# Side-chain replacements in a minibinder for a tail terminator

The target is a tail terminator protein from Pseudonocardiaceae, or possibly one domain of it. The site spans several strands and nearby loops, including the C-terminal end of the chain.

Target sequence: MTPAADALVVLSKALALHLAEAGLVRFPPASPGAGVPCYVEDFPVRDAPDALVLVRLEQGFPSTDLSGYDTPELRVLVRTAATAGWSAGYELAARIRRAVVGARQQTWAAGTDDEVVVLACDANDAGPVREGTDPAGRPVWAVSITINCLEATA

Starting binder, a 68-residue miniprotein: GLPPERIKTFSYKADNKKEAFERMLNLLKRHAKNSKKLKGAKVTKSEDGKTIILILEKNGIYLIFIFE

The predicted pose of the binder on its target:
Amino acid sequence: MTPAADALVVLSKALALHLAEAGLVRFPPASPGAGVPCYVEDFPVRDAPDALVLVRLEQGFPSTDLSGYDTPELRVLVRTAATAGWSAGYELAARIRRAVVGARQQTWAAGTDDEVVVLACDANDAGPVREGTDPAGRPVWAVSITINCLEATA
Amino acid sequence: GLPPERIKTFSYKADNKKEAFERMLNLLKRHAKNSKKLKGAKVTKSEDGKTIILILEKNGIYLIFIFE
Repeated sequence: MTPAADALVVLSKALALHLAEAGLVRFPPASPGAGVPCYVEDFPVRDAPDALVLVRLEQGFPSTDLSGYDTPELRVLVRTAATAGWSAGYELAARIRRAVVGARQQTWAAGTDDEVVVLACDANDAGPVREGTDPAGRPVWAVSITINCLEATA
Repeated sequence: GLPPERIKTFSYKADNKKEAFERMLNLLKRHAKNSKKLKGAKVTKSEDGKTIILILEKNGIYLIFIFE
């Protein structure tokens, strides 16, 4: 993986692990148990369930000055089956938003290569935002956040 | 690009300010020592135990942590 790709994966994985620790998603997506599988960066191409969560780096990669202090924007996408309606996806997106917004002085993925020190995590919107439907008619909600963080020590 | 601001301030409210301060101080010192990107960063604290400054000298960035 390239250095830039490694940075993207580390940040998104740290958030996905944090959400899994909160019981909101399954991550890695193949983990046993009930609940919505969580993927990072790319939508799964094949054999993915209709309902899923995707964590990805939105606009604005880490600063080119490579200071180790970054203010990335991440987006958490919540997709549900076309037949499930919009309210179910909103409920999960709202729970995810409440679990991360306002975070201060936290360490996500502590003790792993994906460890991230979260100095502040703030929502970019007043609540989950409708992204629209995908080509199969599946509704997608987004939670957009800005994280002030120190990158992993590894 | 580069960040437009060189000083970032974070305010933390905690029921136990001394505990929150010491936890952050230890965390920042560990990262300044062990992180490849933060290696050489300086961590200082105010004498009143309410402020920590992380100084990223190569980048001219100051992160200021205030415990209220």

All structures and binding effects here are computed, and none is an experimental finding.

The binder meets the site with its first helix, the following loop and its strands. Its Phe10, for example, rests against target Tyr69, Leu119, Ala120 and Asn148. Each step modifies the best design so far, called the reference, and is compared with it.

## Step 1: A20S/L27M

What happens to binding with A20S/L27M?

Prediction: Binding increases. In the binder's helix, Ser20 keeps alanine's backbone hydrogen bond to target Gln105 and adds another through its hydroxyl. Met27 packs on target Val117, as leucine does. The extra bond may help, although the two effects cannot be separated. Both replacements enter the reference.

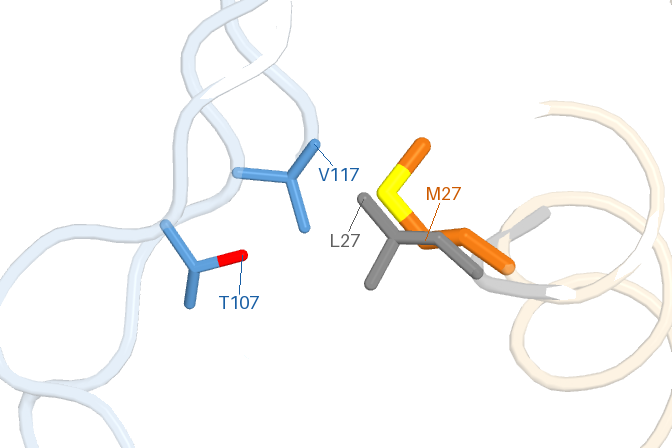
L27M beside target Thr107 and Val117, with the old side chain gray, the new one orange and target residues blue. Throughout, dashed lines are the polar contacts of just the one model drawn; the description keeps to bonds found in a majority of the models.

## Step 2: H31V

Is H31V bad news for binding?

Prediction: No, it is very good news. The binder's helical His31 packs on target Val117, Leu150 and Thr153, whereas valine only brushes Val117, Glu151 and Ala152. However, binder Ser35 gains a hydrogen bond to the target's Glu151 backbone and packs on Ala152, while binder Lys36 reaches target Ala154. The smaller side chain probably lets the target's tail settle against the binder's loop. Val31 is carried forward.

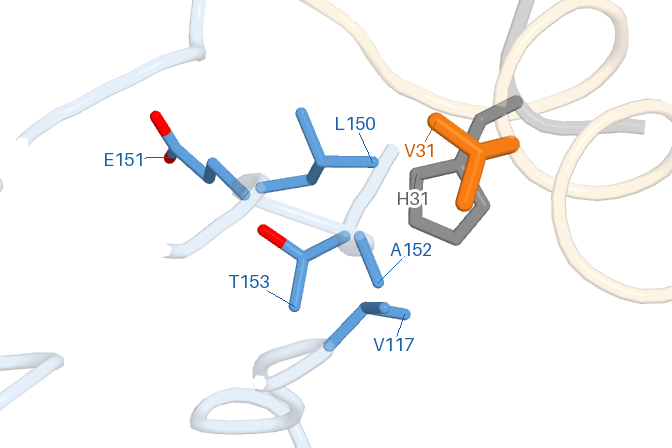
H31V with target Val117, Leu150, Glu151, Ala152 and Thr153.

## Step 3: R23K/L56K

Is R23K/L56K deleterious to binding?

Prediction: No, it is advantageous. On the binder's helix, Arg23 only grazes target Gln105, while lysine packs against it and hydrogen-bonds to its backbone. On the third strand, Lys56 gives up leucine's faint contact with target Ser67 and Tyr69.

Elsewhere, binder Asn34 gains a hydrogen bond to target Ala154, and binder Ser35 and Lys36 gain bonds to target Glu151. These may outweigh a lost salt bridge between binder Arg6 and target Asp65. The pair joins the reference.

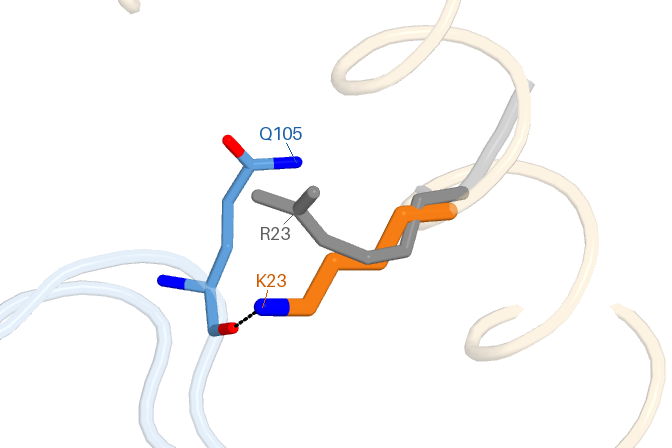
R23K next to target Gln105.

## Step 4: I53T

How does binding respond to I53T?

Prediction: It stays about the same. Neither isoleucine nor threonine at this spot in the binder's third strand makes lasting contact with the target, which may explain why the added polarity matters little. The reference keeps Ile53.

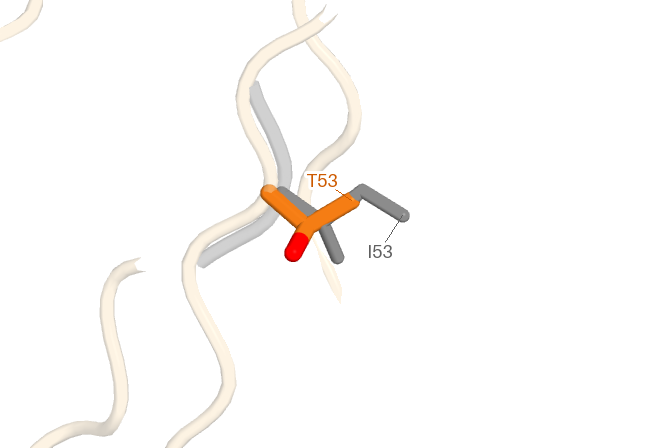
I53T, with no target residue close enough to draw.

## Step 5: N34K/L38M

Does N34K/L38M spell trouble for binding?

Prediction: No, it is neither good nor bad. At the end of the binder's helix, Lys34 trades asparagine's backbone bond with target Ala154 for glancing contact with the tail. In the loop, Met38 retains leucine's packing on target Gly68 but loses Leu150. These losses appear tolerable, but the pair is not adopted.

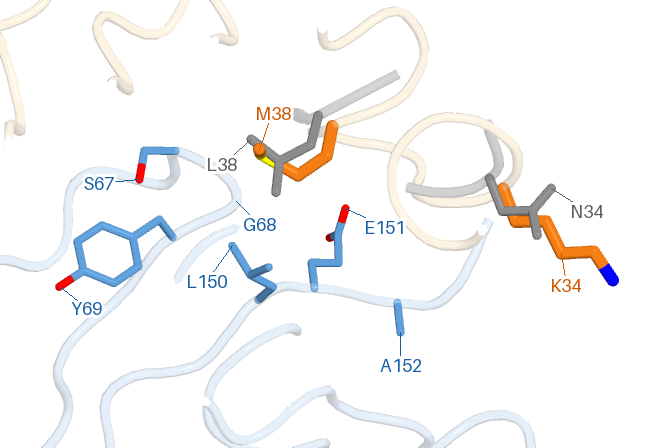
N34K/L38M near target Ser67 to Tyr69 and Leu150 to Ala152.

## Step 6: K36Y

Is K36Y harmful to binding?

Prediction: Yes, severely. The binder's loop residue Lys36 hydrogen-bonds through its backbone to target Glu151 and Thr153, and packs on Ala154. With tyrosine, no reliable complex emerges, so the new contacts are unknown. A bulky ring may disturb this close backbone pairing. Lys36 stays.

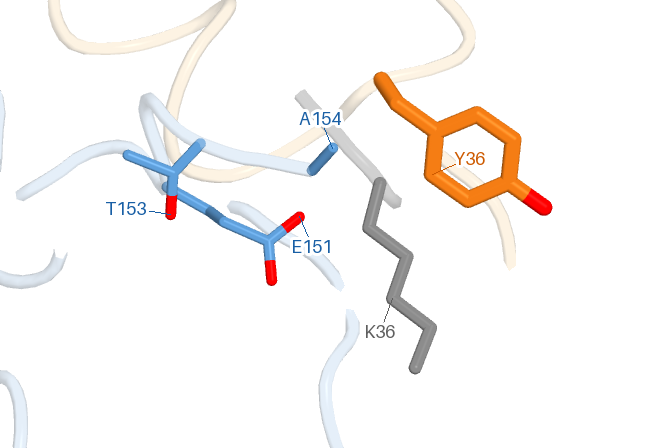
K36Y laid onto the reference pose, with target Glu151, Thr153 and Ala154.

## Step 7: M24T/N59P

What does M24T/N59P do to binding?

Prediction: Binding falls sharply, and the binder's placement becomes uncertain. In the reference, its helical Met24 packs on target Gln105 and Leu119, and its loop residue Asn59 hydrogen-bonds to the target's Ser67 backbone. Threonine is a poor helix former, while proline cannot donate a hydrogen bond and constrains the loop. Either could be responsible, and neither is kept.

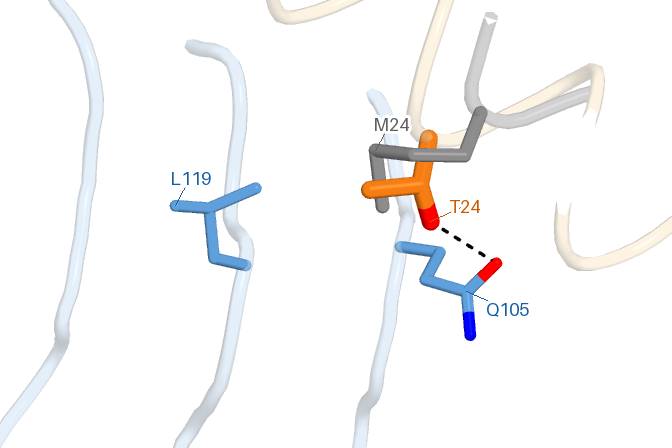
M24T beside target Gln105 and Leu119.

## Step 8: L38K/N59R

Is L38K/N59R bad news for the interface?

Prediction: Yes, very bad news, with no trustworthy pose. Both replacements put long, positively charged side chains into binder loops, where Leu38 packs on target Gly68 and Leu150 and Asn59 bonds to target Ser67. Charge may be hard to accommodate against these uncharged partners. The reference stands.

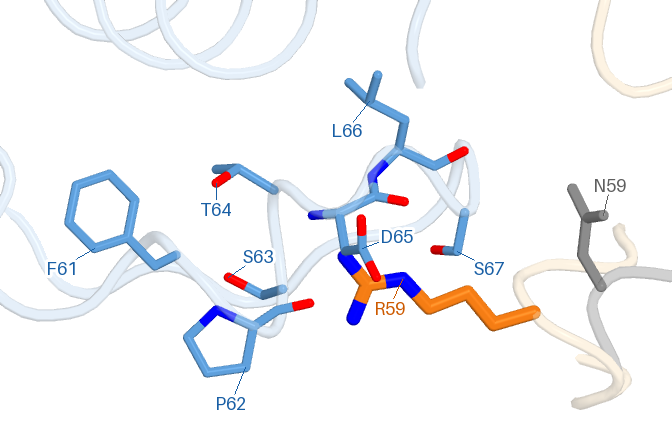
N59R laid onto the reference pose, alongside target Phe61 through Ser67.

## Step 9: I61L/F67L

Is I61L/F67L detrimental to binding?

Prediction: Yes, strongly, and the docking is uncertain. On the binder's fourth strand, Ile61 packs on target Ser67 and Tyr69, while Phe67 only skims target Gln105. Leucine keeps both positions hydrophobic, so the contacts do not readily explain the drop. Altered packing within the binder is one possibility. Both replacements are discarded.

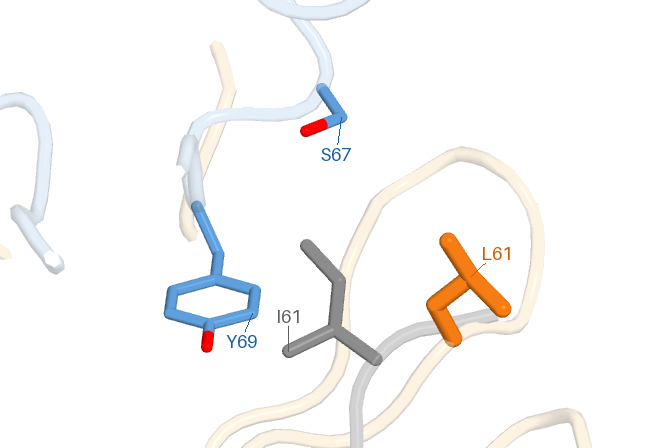
I61L laid onto the reference pose, near target Ser67 and Tyr69.

## Step 10: S20H/S35T

What happens to binding when S20H/S35T is introduced?

Prediction: Binding decreases greatly, leaving no dependable pose. The binder's Ser20 hydrogen-bonds to target Gln105, and its Ser35 bonds to target Glu151, including the backbone. Histidine is much larger, and threonine adds a methyl beside the hydroxyl, so either might crowd a close polar contact. Both serines remain.

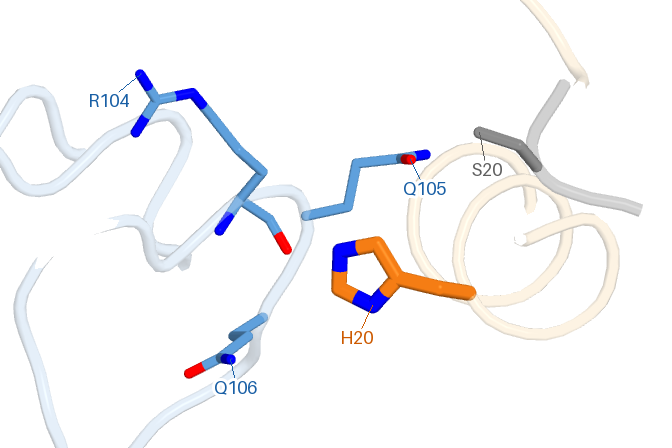
S20H laid onto the reference pose, with target Arg104, Gln105 and Gln106.

## Step 11: M24S/K37T

Would M24S/K37T be bad for binding?

Prediction: Neither bad nor good. Binder Ser24 swaps methionine's packing on target Gln105 and Leu119 for a hydrogen bond to Gln105. In the binder's loop, Thr37 loses lysine's packing on target Ser67 and Gly68, holds on to Leu66 and Glu151, and adds a hydrogen bond to Glu151. The new bonds may offset the lost packing. The reference is unchanged.

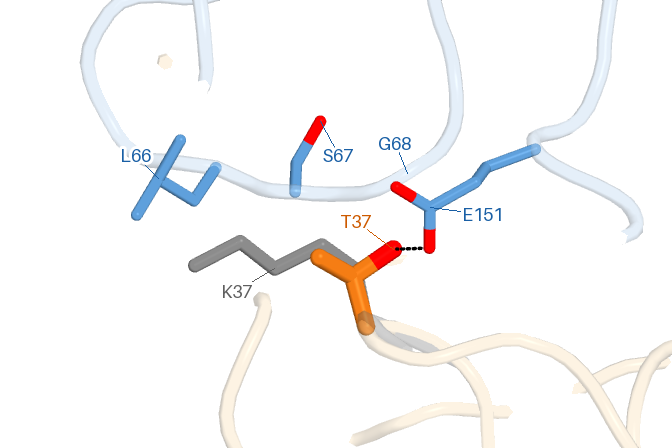
K37T with target Leu66, Ser67, Gly68 and Glu151.

## Step 12: N34Q/S35R

Is N34Q/S35R deleterious?

Prediction: Yes, highly, and no convincing complex forms. In the reference, binder Asn34 and Ser35 hold target Ala154 and Glu151. Arginine could in principle pair with glutamate, but may be too large for serine's place. Since position 34 tolerates lysine in step 5, Arg35 is the likelier cause. The pair is dropped.

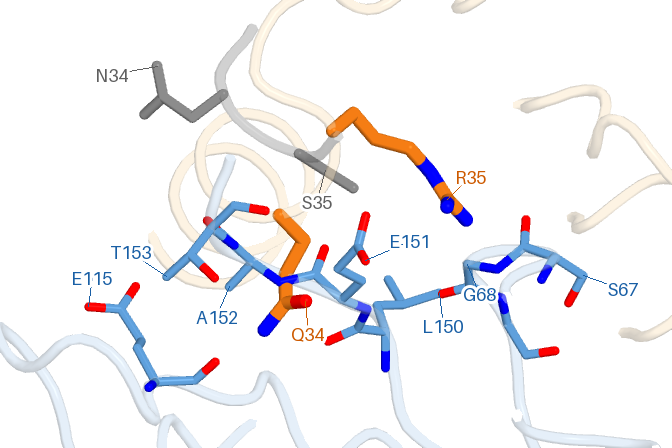
N34Q/S35R laid onto the reference pose, near target Ser67 to Tyr69, Glu115 and Leu150 to Thr153.

## Step 13: L38F

How does L38F affect binding?

Prediction: Binding decreases substantially. Binder Phe38 keeps leucine's packing on target Gly68 and Leu150 and adds Tyr69. Binder Val31 also gains target Ala152, while binder Lys37 loses target Ser67. The contacts alone do not explain so large a drop. Perhaps the rigid ring strains a space that accepts leucine or flexible methionine. Leu38 is retained.

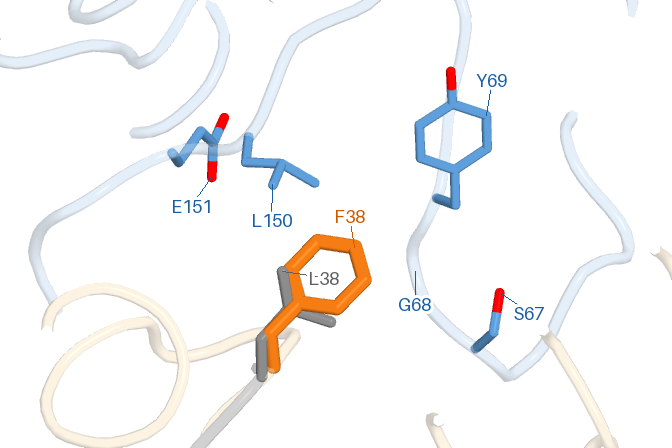
L38F among target Ser67, Gly68, Tyr69, Leu150 and Glu151.

## Step 14: K8R/Y12Q

Is K8R/Y12Q unwelcome news for binding?

Prediction: Yes, binding weakens. On the binder's first strand, Arg8 packs on target Tyr69 just as lysine does. Gln12, however, loses tyrosine's hydrogen bond to the target's Leu119 backbone and most of its packing on Arg104 and Gln105. That points to the missing tyrosine, though it is not tested alone. Neither replacement is carried forward.

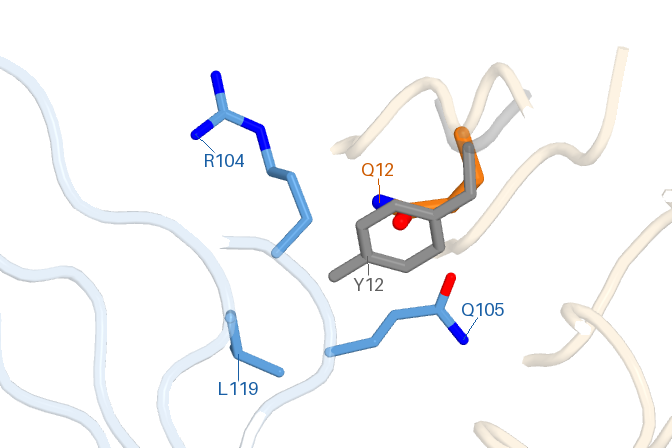
Y12Q beside target Arg104, Gln105 and Leu119.

## Step 15: V31A/S35A

Does V31A/S35A damage binding?

Prediction: Yes, heavily, and the pose is unreliable. In the current reference, binder Val31 packs on target Val117 and binder Ser35 hydrogen-bonds to target Glu151. The alanines remove hydrophobic bulk from one and the hydroxyl from the other, and either loss could matter. The reference holds.

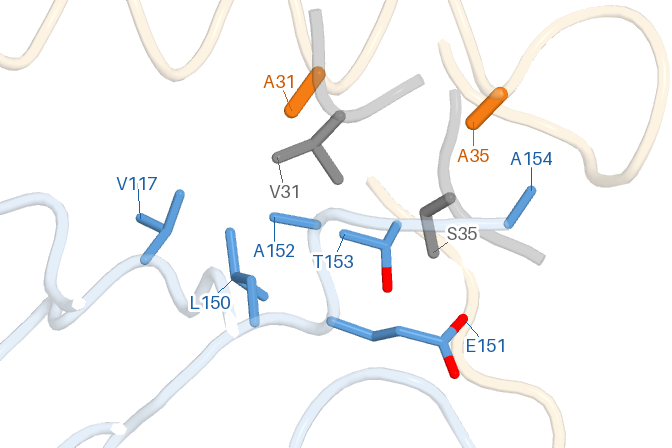
V31A/S35A laid onto the reference pose, with target Val117 and Leu150 through Ala154.

## Step 16: K29E/N34K

Where does K29E/N34K leave binding?

Prediction: Binding stays roughly put. Position 29 of the binder's helix has no stable target contact with either charge. Lys34 again loses the backbone bond to target Ala154, and only brushes Glu115 and the tail, suggesting that this bond is dispensable. The pair is not adopted.

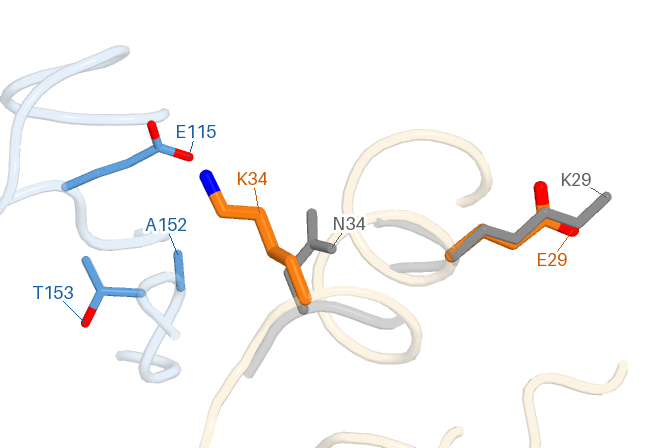
K29E/N34K with target Glu115, Ala152 and Thr153.

## What this target wants from a binder

The best design is the reference from step 3, carrying A20S/R23K/L27M/H31V/L56K. It has a confidently modelled interface and is predicted to bind far better than the start.

Final sequence: GLPPERIKTFSYKADNKKESFEKMLNMLKRVAKNSKKLKGAKVTKSEDGKTIILIKEKNGIYLIFIFE

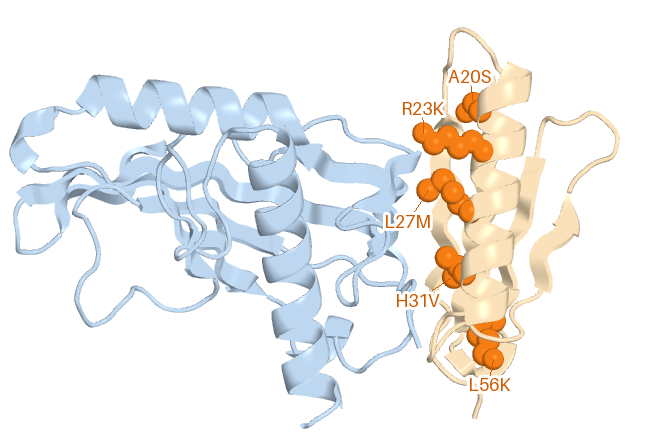
The final complex, with the target pale blue, the binder pale orange and side chains that differ from the start as orange spheres.

The predictions favor hydrophobic cover for target Tyr69, Val117, Leu119 and Leu150, supplied by binder Phe10, Met27, Val31, Leu38, Ile61, Leu63 and Phe65. Around target Gln105, they favor the binder's aromatic Tyr12 alongside hydrogen bonds from a small Ser20 and a flexible Lys23. Binder Arg30 adds a salt bridge to target Glu115, and binder Asn59 bonds to target Ser67, though only paired replacements probe Asn59.

At the target's tail, the favored binder has a compact valine at 31, serine at 35 and lysine at 36, with its loop hydrogen-bonded to target Glu151 and Thr153. Every variant replacing Ser35 fares far worse in the models, although each also carries a second change. Binder positions 29, 34 and 53 appear more forgiving. The clearest things to avoid are the rings tested singly in this region of the binder: histidine at 31, tyrosine at 36 and phenylalanine at 38.